Biochemist: The target is a bacterial NIPSNAP domain-containing protein, and the binder is a nanobody. Numbering runs sequentially along each chain.

Target sequence: MIYELREYRIKPGCLQEFVRFMDEELLPFQASKGVTVVGSFTVPQDPSRYVWIRAFANERERERICQAVYGSSEWEERFGPKCDELMEAQGLQVSLLEPTPGSRLQ

Starting nanobody: EVQLVESGGGVVQPGGSLRLSCVASRIDISVSIFAWYRQTPGNQRDWLATILSDGSARYADSVKGRFTVSRDNAKNTVYLQMNSLRPEDTALYYCRDVYLRYWGQGTLVTVSS

The predicted pose of the binder on its target:
């Protein structure tokens, strides 16, 4: 498995709405296209931060699944615009991760 | 750090053509998805076109048939060919890495006689 750590900056006053949108709409949509959602998190005492991890079987599957997500009409017409409404334009970080030999996530 | 640099904007008469370029650095565009947007003062950015890693593309109705998006992975560059330009196409044009959600700085297109 390969993993992506995604760290977002959320606009002032938008965290609760963003968390609901992610939990109820966007993460289920990504899962329906084949994304494995490992977990999603907020940072205590910092309402500007949202963190989540997704996984793929390998690089080929990541490419295929991401094309299905980001190439969809649902993304262009609904999910992408909603993210732009609630997220800051700057401060997004994405880290590609590999498990260590002792990791419980393999 | 990832950078997207747009170029090719300028002043053109109605009915004219321009080709915009978006050069990426510190990312491999061959595995990513790119989009073009435009923005007029006081408005949100409007989606225009998206190009997938396999080269297939989708377009907004307002530009379908007039604009063509393409990619050259060897040059790490995405293009927007704009034909039959109209005064309402006057805007600041941005490219975006959809996967990583990075924006370029924009290039200005002005369509006027």
């Amino acid at each position: 498995m390969i993993y992506e750590l995604r760290e977002y900056r959320i606009k002032p006053g938008c965290l609760q709405e963003f968390v609901r949108f992610m939990d109820e709409e966007l993460l289920p949509f990504q899962a329906s296209k084949g994304v494995t959602v490992v977990g999603s998190f907020t940072v205590p005492q910092d309402p500007s931060r949202y963190v989540w991890i997704r996984a793929f079987a390998n690089e080929r599957e990541r490419e295929r699944i991401c094309q299905a997500v980001y190439g969809s009409s649902e993304w262009e017409e609904r999910f992408g615009p909603k993210c732009d409404e609630l997220m800051e334009a700057q401060g997004l970080q994405v880290s590609l991760l590999e498990p260590t030999p002792g990791s419980r996530l393999q | 750090e990832v950078q997207l640099v747009e170029s090719g904007g300028g002043v053109v008469q109605p009915g004219g053509s321009l080709r915009l370029s978006c050069v990426a650095s510190r990312i491999d565009i061959s595995v990513s998805i790119f989009a073009w947007y435009r923005q007029t003062p006081g408005n949100q950015r409007d989606w225009l076109a998206t190009i997938l890693s396999d080269g297939s593309a989708r377009y907004a109705d307002s530009v379908k048939g007039r604009f063509t998006v393409s990619r050259d992975n060897a040059k790490n560059t995405v293009y927007l060919q704009m034909n039959s330009l109209r005064p309402e196409d006057t805007a600041l044009y941005y490219c975006r890495d959809v996967y990583l959600r990075y924006w370029g700085q924009g290039t200005l297109v002005t369509v006027s006689s």

What is the site like?

Structural biologist: It is largely helical. Target Tyr70 offers an aromatic surface, Gln67 offers hydrogen bonds, and Glu63, Glu76 and Asp84 add negative charge. The structures and every shift in binding are predictions, not measurements.

Biochemist: In CDR3, Tyr99 hydrogen-bonds to target Glu4, Arg6 and Arg62 and touches Cys66 and Tyr70. Binder Tyr102 grazes target Leu92. How does Y99I/Y102S affect the bound state?

Structural biologist: It is predicted to be stabilised, so both changes carry forward. Ile99 keeps the backbone bond to target Arg6 and the contacts with Cys66 and Tyr70, while binder Ser102 has no steady partner. Tyr99's side-chain hydrogen bonds seem dispensable.

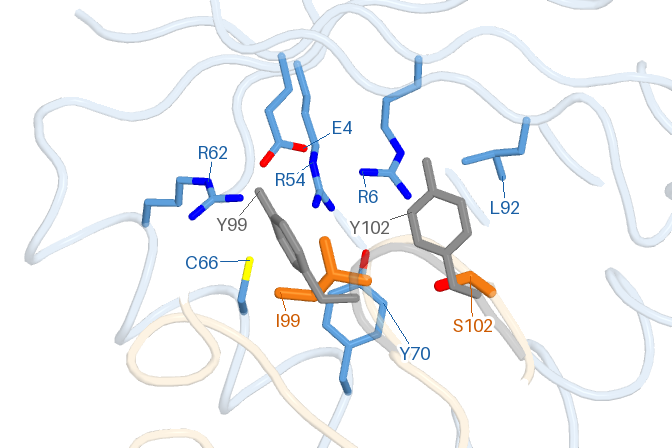
Y99I/Y102S, with old side chains gray, new ones orange, and target residues including Arg6, Tyr70 and Leu92 blue. Dashes in these pictures mark polar contacts in a single prediction; only those that persist from model to model count as bonds in the text.

Biochemist: CDR3's Val98 rests against target Tyr70. How does V98P change affinity?

Structural biologist: Probably lowers it. Pro98 still meets that ring, but CDR2 loses hydrogen bonds to target Glu63 and Gln67. Proline's constrained backbone may shift how the nanobody sits.

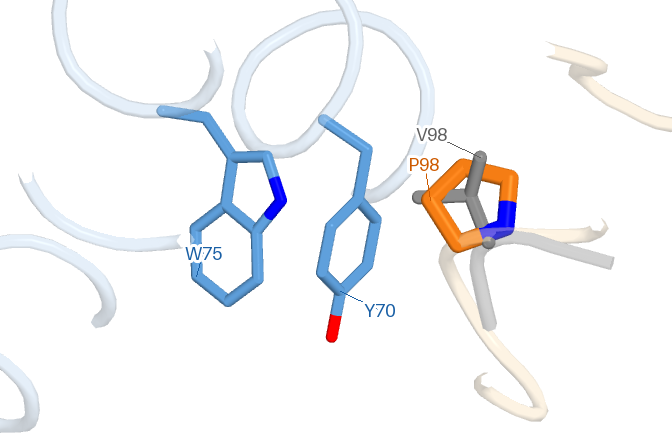
V98P beside target Tyr70 and Trp75.

Biochemist: CDR2's Leu52 lies against target Gln67 and Gly71. What's the likely effect of L52G?

Structural biologist: Likely a loss in binding. Gly52 only skims target Gln67, and neighbouring binder residues lose their hydrogen bonds to it. Leucine probably covers the helix surface that target Gly71 leaves open.

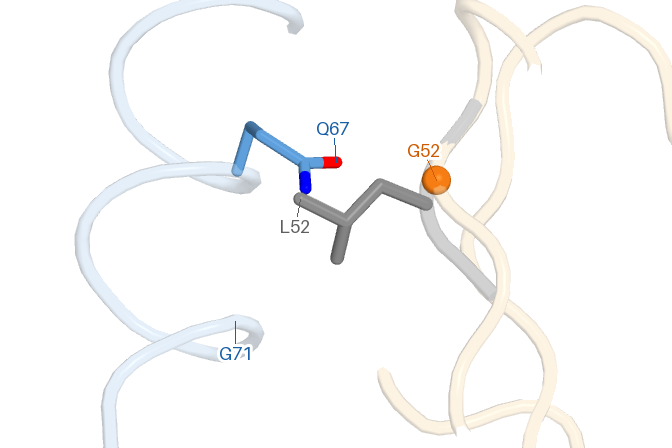
L52G beside target Gln67 and Gly71.

Biochemist: CDR1's Ile33 touches target Cys66, Gln67 and Tyr70, sharing that patch with binder Ile99. Verdict on I33L/I99V?

Structural biologist: Strongly detrimental, by prediction. No reliable bound arrangement emerges, so contacts cannot explain the loss or single out either change.

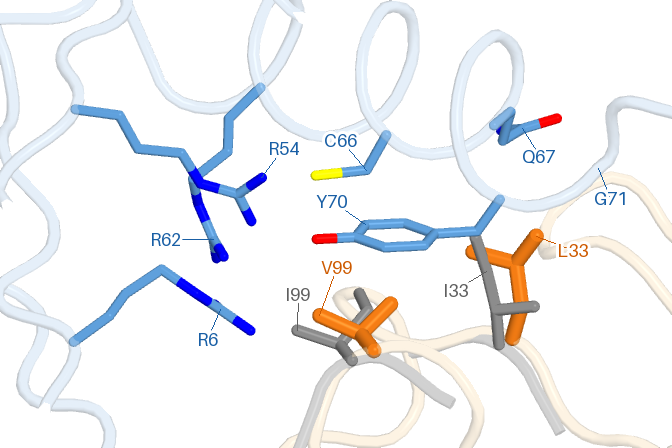
I33L/I99V around target Cys66, Gln67 and Tyr70.

Biochemist: CDR2's Ser53 hydrogen-bonds to target Glu63 and Gln67, and binder Ile99 to target Arg6. What does S53R/I99V do to the bound state?

Structural biologist: It is predicted to be destabilised. Arg53 touches target Glu63 without a salt bridge, and Val99 retains only target Tyr70. The hydrogen bonds lost at either position could contribute.

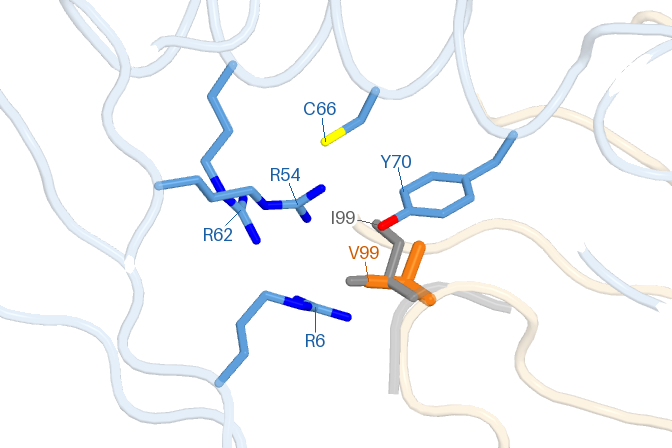
I99V near target Arg6, Cys66 and Tyr70.

Biochemist: Binder Ile99 meets target Arg6, Cys66 and Tyr70, and its neighbour Leu100 meets target Val94. How does I99A/L100N change affinity?

Structural biologist: Probably raises it, making this the best design so far. Ala99 keeps only target Tyr70, and Asn100 brushes target Leu92. Elsewhere, binder Val31 and Arg58 gain hydrogen bonds to target Gln67 and Ser72 respectively, so a less bulky CDR3 may let the other loops settle.

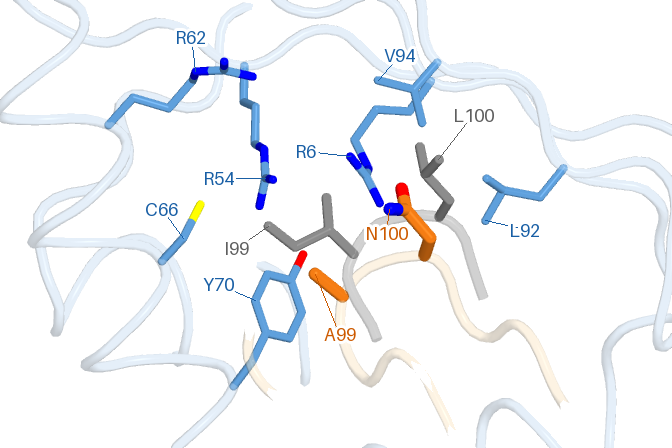
I99A/L100N near target Tyr70, Leu92 and Val94.

Biochemist: CDR3's Arg96 forms a salt bridge with target Asp84, while binder Asn100 hardly reaches target Leu92. Likely effect of R96A/N100G?

Structural biologist: A predicted loss in binding. Ala96 has no steady partner, and Gly100 makes only glancing contacts. Removing the charge pair is a plausible cause, though this variant doesn't isolate it.

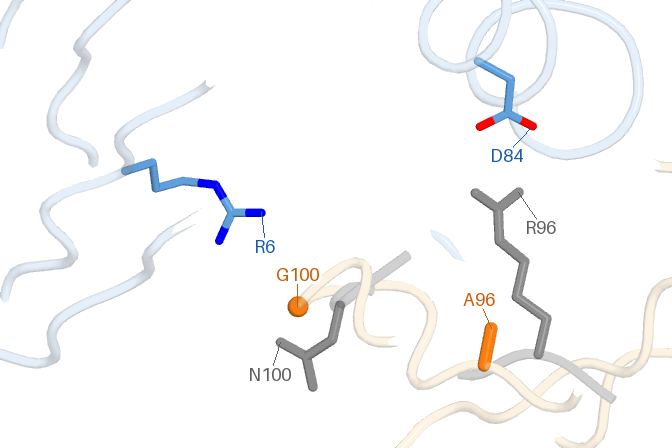
R96A/N100G with target Arg6 and Asp84.

Biochemist: CDR1's Phe34 has no lasting target contact, and binder Ser53 bonds to target Gln67 through backbone and side chain. Verdict on F34M/S53A?

Structural biologist: Computed to be beneficial, and both changes stay. Ala53 keeps the backbone bond and nestles against target Gln67, suggesting the hydroxyl is unnecessary. Binder Thr50 regains a hydrogen bond to target Glu76. Met34 stays off the target, so any contribution is presumably indirect.

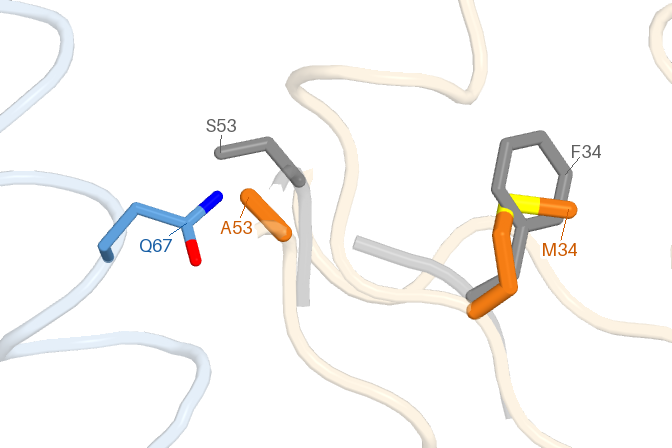
F34M/S53A with target Gln67.

Biochemist: CDR1's Val31 bonds through its backbone to target Gln67, and binder Val98 now grazes target Tyr70 and Trp75. How does V31T/V98P affect the bound state?

Structural biologist: It is modelled as destabilised. Thr31 keeps the bond and touches target Glu63, and Pro98 meets target Tyr70, but binder Ile33 and Leu52 come away from target Gly71. Proline is the likelier cause, since it also hurts alone.

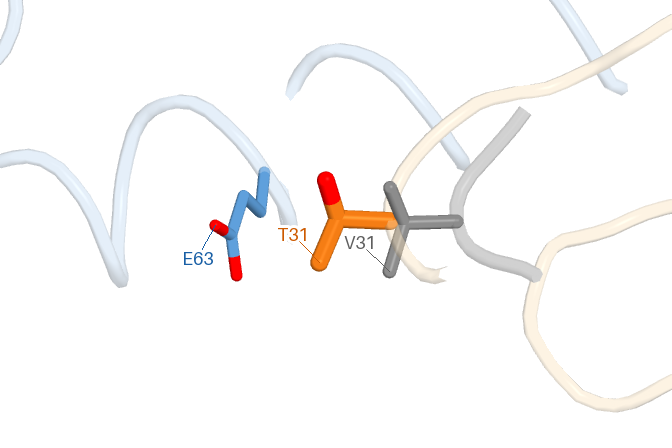
V31T beside target Glu63.

Biochemist: Binder Ala99 touches target Tyr70. CDR3's Arg101 pairs with target Asp84 and lies along Cys83 and Leu92. How does A99Y/R101L change affinity?

Structural biologist: It is predicted to fall sharply. Tyr99 hydrogen-bonds to target Arg6 and Arg62, while Leu101 touches target Tyr8 and Leu92 but cannot form the salt bridge. Lost charge and restored bulk may both cost.

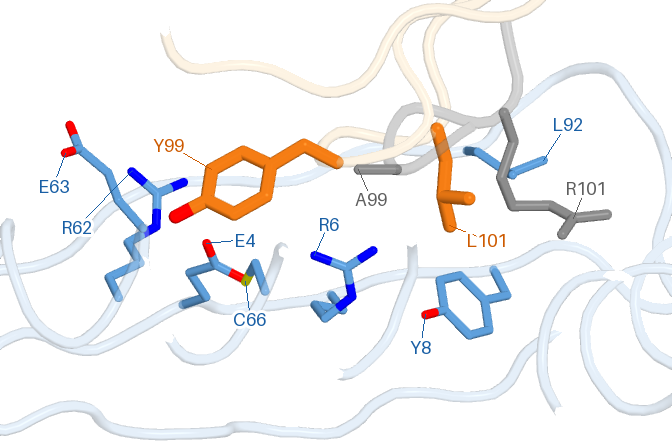
A99Y/R101L among target Arg6, Tyr8, Arg62 and Leu92.

Biochemist: Binder Ile33 sits against target Gln67, Tyr70 and Gly71. Likely effect of I33V?

Structural biologist: Likely a gain in binding, and it is kept. Val33 holds the same partners, and binder Ala99 gains a backbone bond to target Arg6. Trimming one carbon while keeping the branched shape may allow a closer fit.

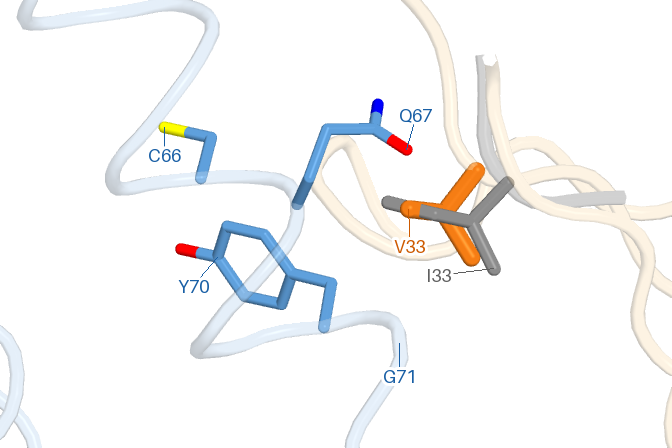
I33V beside target Gln67, Tyr70 and Gly71.

Biochemist: Binder Arg96 still pairs with target Asp84. Verdict on R96K?

Structural biologist: Detrimental in the prediction. Lys96 scarcely reaches that aspartate. Positive charge alone seems insufficient, and arginine's longer reach and forked end probably suit the carboxylate better.

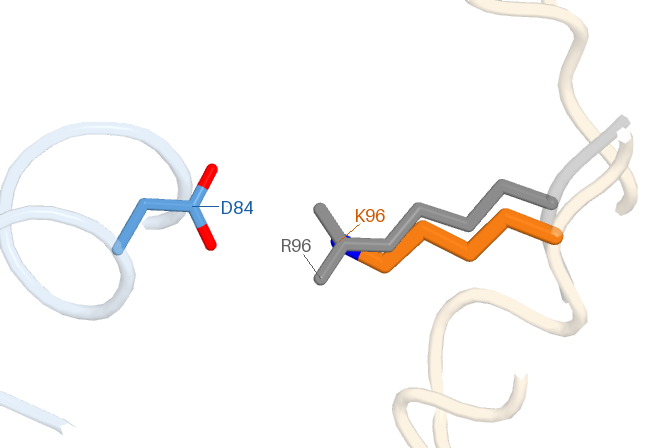
R96K beside target Asp84.

Biochemist: Binder Arg101 bridges to target Asp84 and now lies along Cys83, Met87 and Leu92. What does R101W do to the bound state?

Structural biologist: It is expected to be destabilised. Trp101 keeps those nonpolar partners, adds target Trp75 and hydrogen-bonds to Asp84. The extra surface apparently cannot replace a salt bridge.

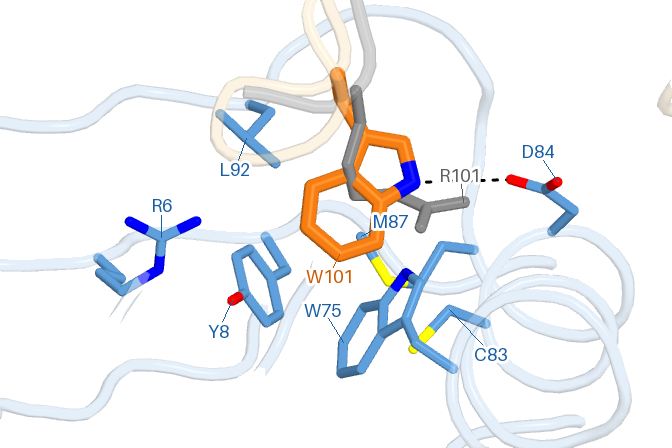
R101W among target Trp75, Cys83, Asp84, Met87 and Leu92.

Biochemist: Binder Val98 and Ala99 both touch target Tyr70, and the alanine's backbone bonds to target Arg6. How does V98L/A99P change affinity?

Structural biologist: Probably raises it, giving the best design so far. Leu98 and Pro99 preserve those contacts, the proline adds target Cys66, and binder Ser32 gains a backbone bond to target Gln67. Fuller nonpolar contact or a stiffer loop may help, but neither change is isolated.

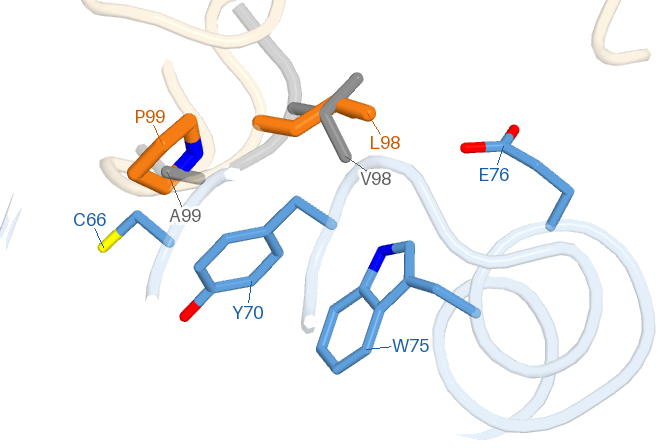
V98L/A99P near target Cys66, Tyr70 and Trp75.

Biochemist: Binder Leu98 leans on target Tyr70, and binder Arg101 holds target Asp84 and its nonpolar neighbours. Likely effect of L98P/R101G?

Structural biologist: A predicted loss in binding. Pro98 keeps the ring contact, but Gly101 merely brushes target Leu92. Both changes could contribute, given the earlier results at these positions.

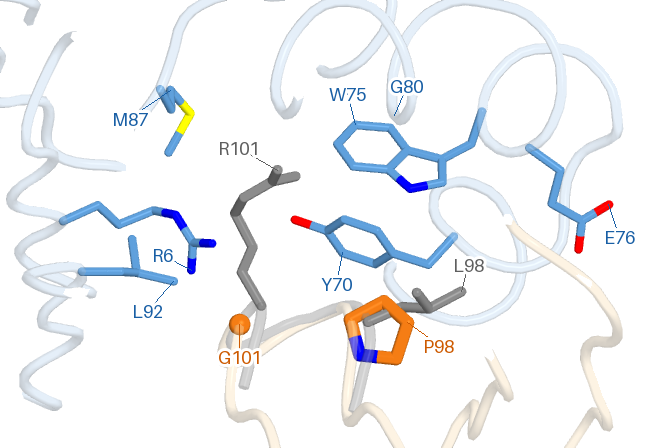
L98P/R101G near target Tyr70, Met87 and Leu92.

Biochemist: Binder Leu52 covers target Gly71, and binder Leu98 meets target Tyr70. Verdict on L52P/L98H?

Structural biologist: Computed to be detrimental. His98 touches target Tyr70 and Trp75 and hydrogen-bonds to Glu76, but Pro52 hardly meets the helix. The loss in CDR2 may outweigh those additions.

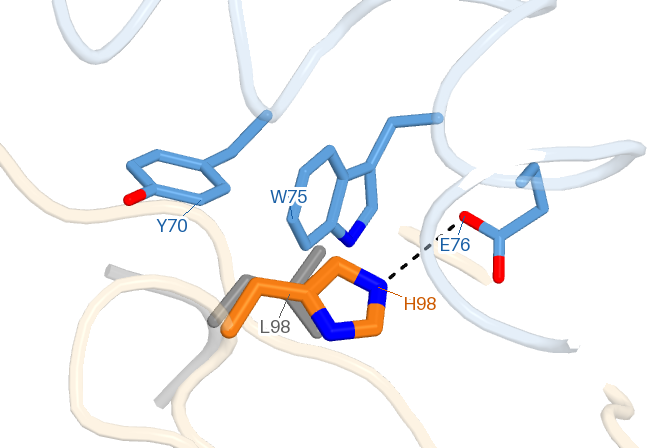
L98H beside target Tyr70, Trp75 and Glu76.

Biochemist: With binder Leu52 on target Gly71 and binder Arg96 paired with target Asp84, how does L52I/R96Y affect the bound state?

Structural biologist: It is predicted to be greatly destabilised. Ile52 only skims target Gln67 and Gly71, and Tyr96 finds no steady partner. Weakening the helix contact and removing the salt bridge together plausibly explains it.

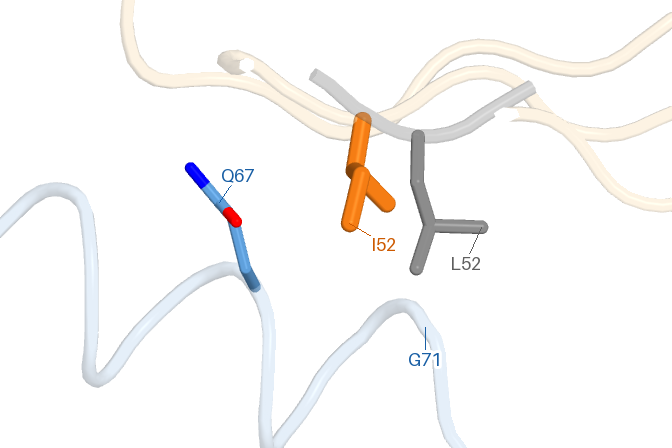
L52I beside target Gln67 and Gly71.

Biochemist: Which design is best overall?

Structural biologist: The one carrying I33V/F34M/S53A/V98L/Y99P/L100N/Y102S. It is predicted to bind far better than the start, with a confidently modelled interface.

Its sequence: EVQLVESGGGVVQPGGSLRLSCVASRIDISVSVMAWYRQTPGNQRDWLATILADGSARYADSVKGRFTVSRDNAKNTVYLQMNSLRPEDTALYYCRDLPNRSWGQGTLVTVSS

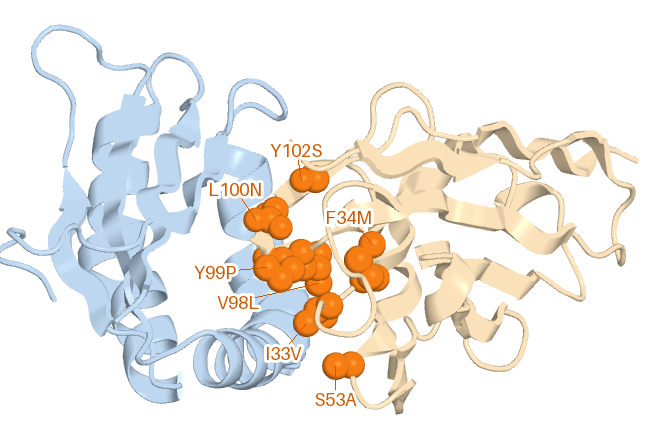
The final complex, with the target pale blue, the binder pale orange and side chains that differ from the start as orange spheres.

Biochemist: What does this target want from a binder?

Structural biologist: The predictions favour arginines at binder positions 96 and 101, both paired with target Asp84. Around target Tyr70 they favour the binder's nonpolar Val33, Leu98 and Pro99, with Leu52 covering target Gly71. Backbone hydrogen bonds tie binder Val31, Ser32 and the small Ala53 to target Gln67, and binder Pro99 to target Arg6.

They disfavour replacing either arginine, stripping away Leu52's side chain or putting proline at 98. Position 99 seems to suit a compact side chain, though that evidence comes from paired changes, and both variants with valine there fare worse. Added contacts appear to be a poor trade when they cost a salt bridge.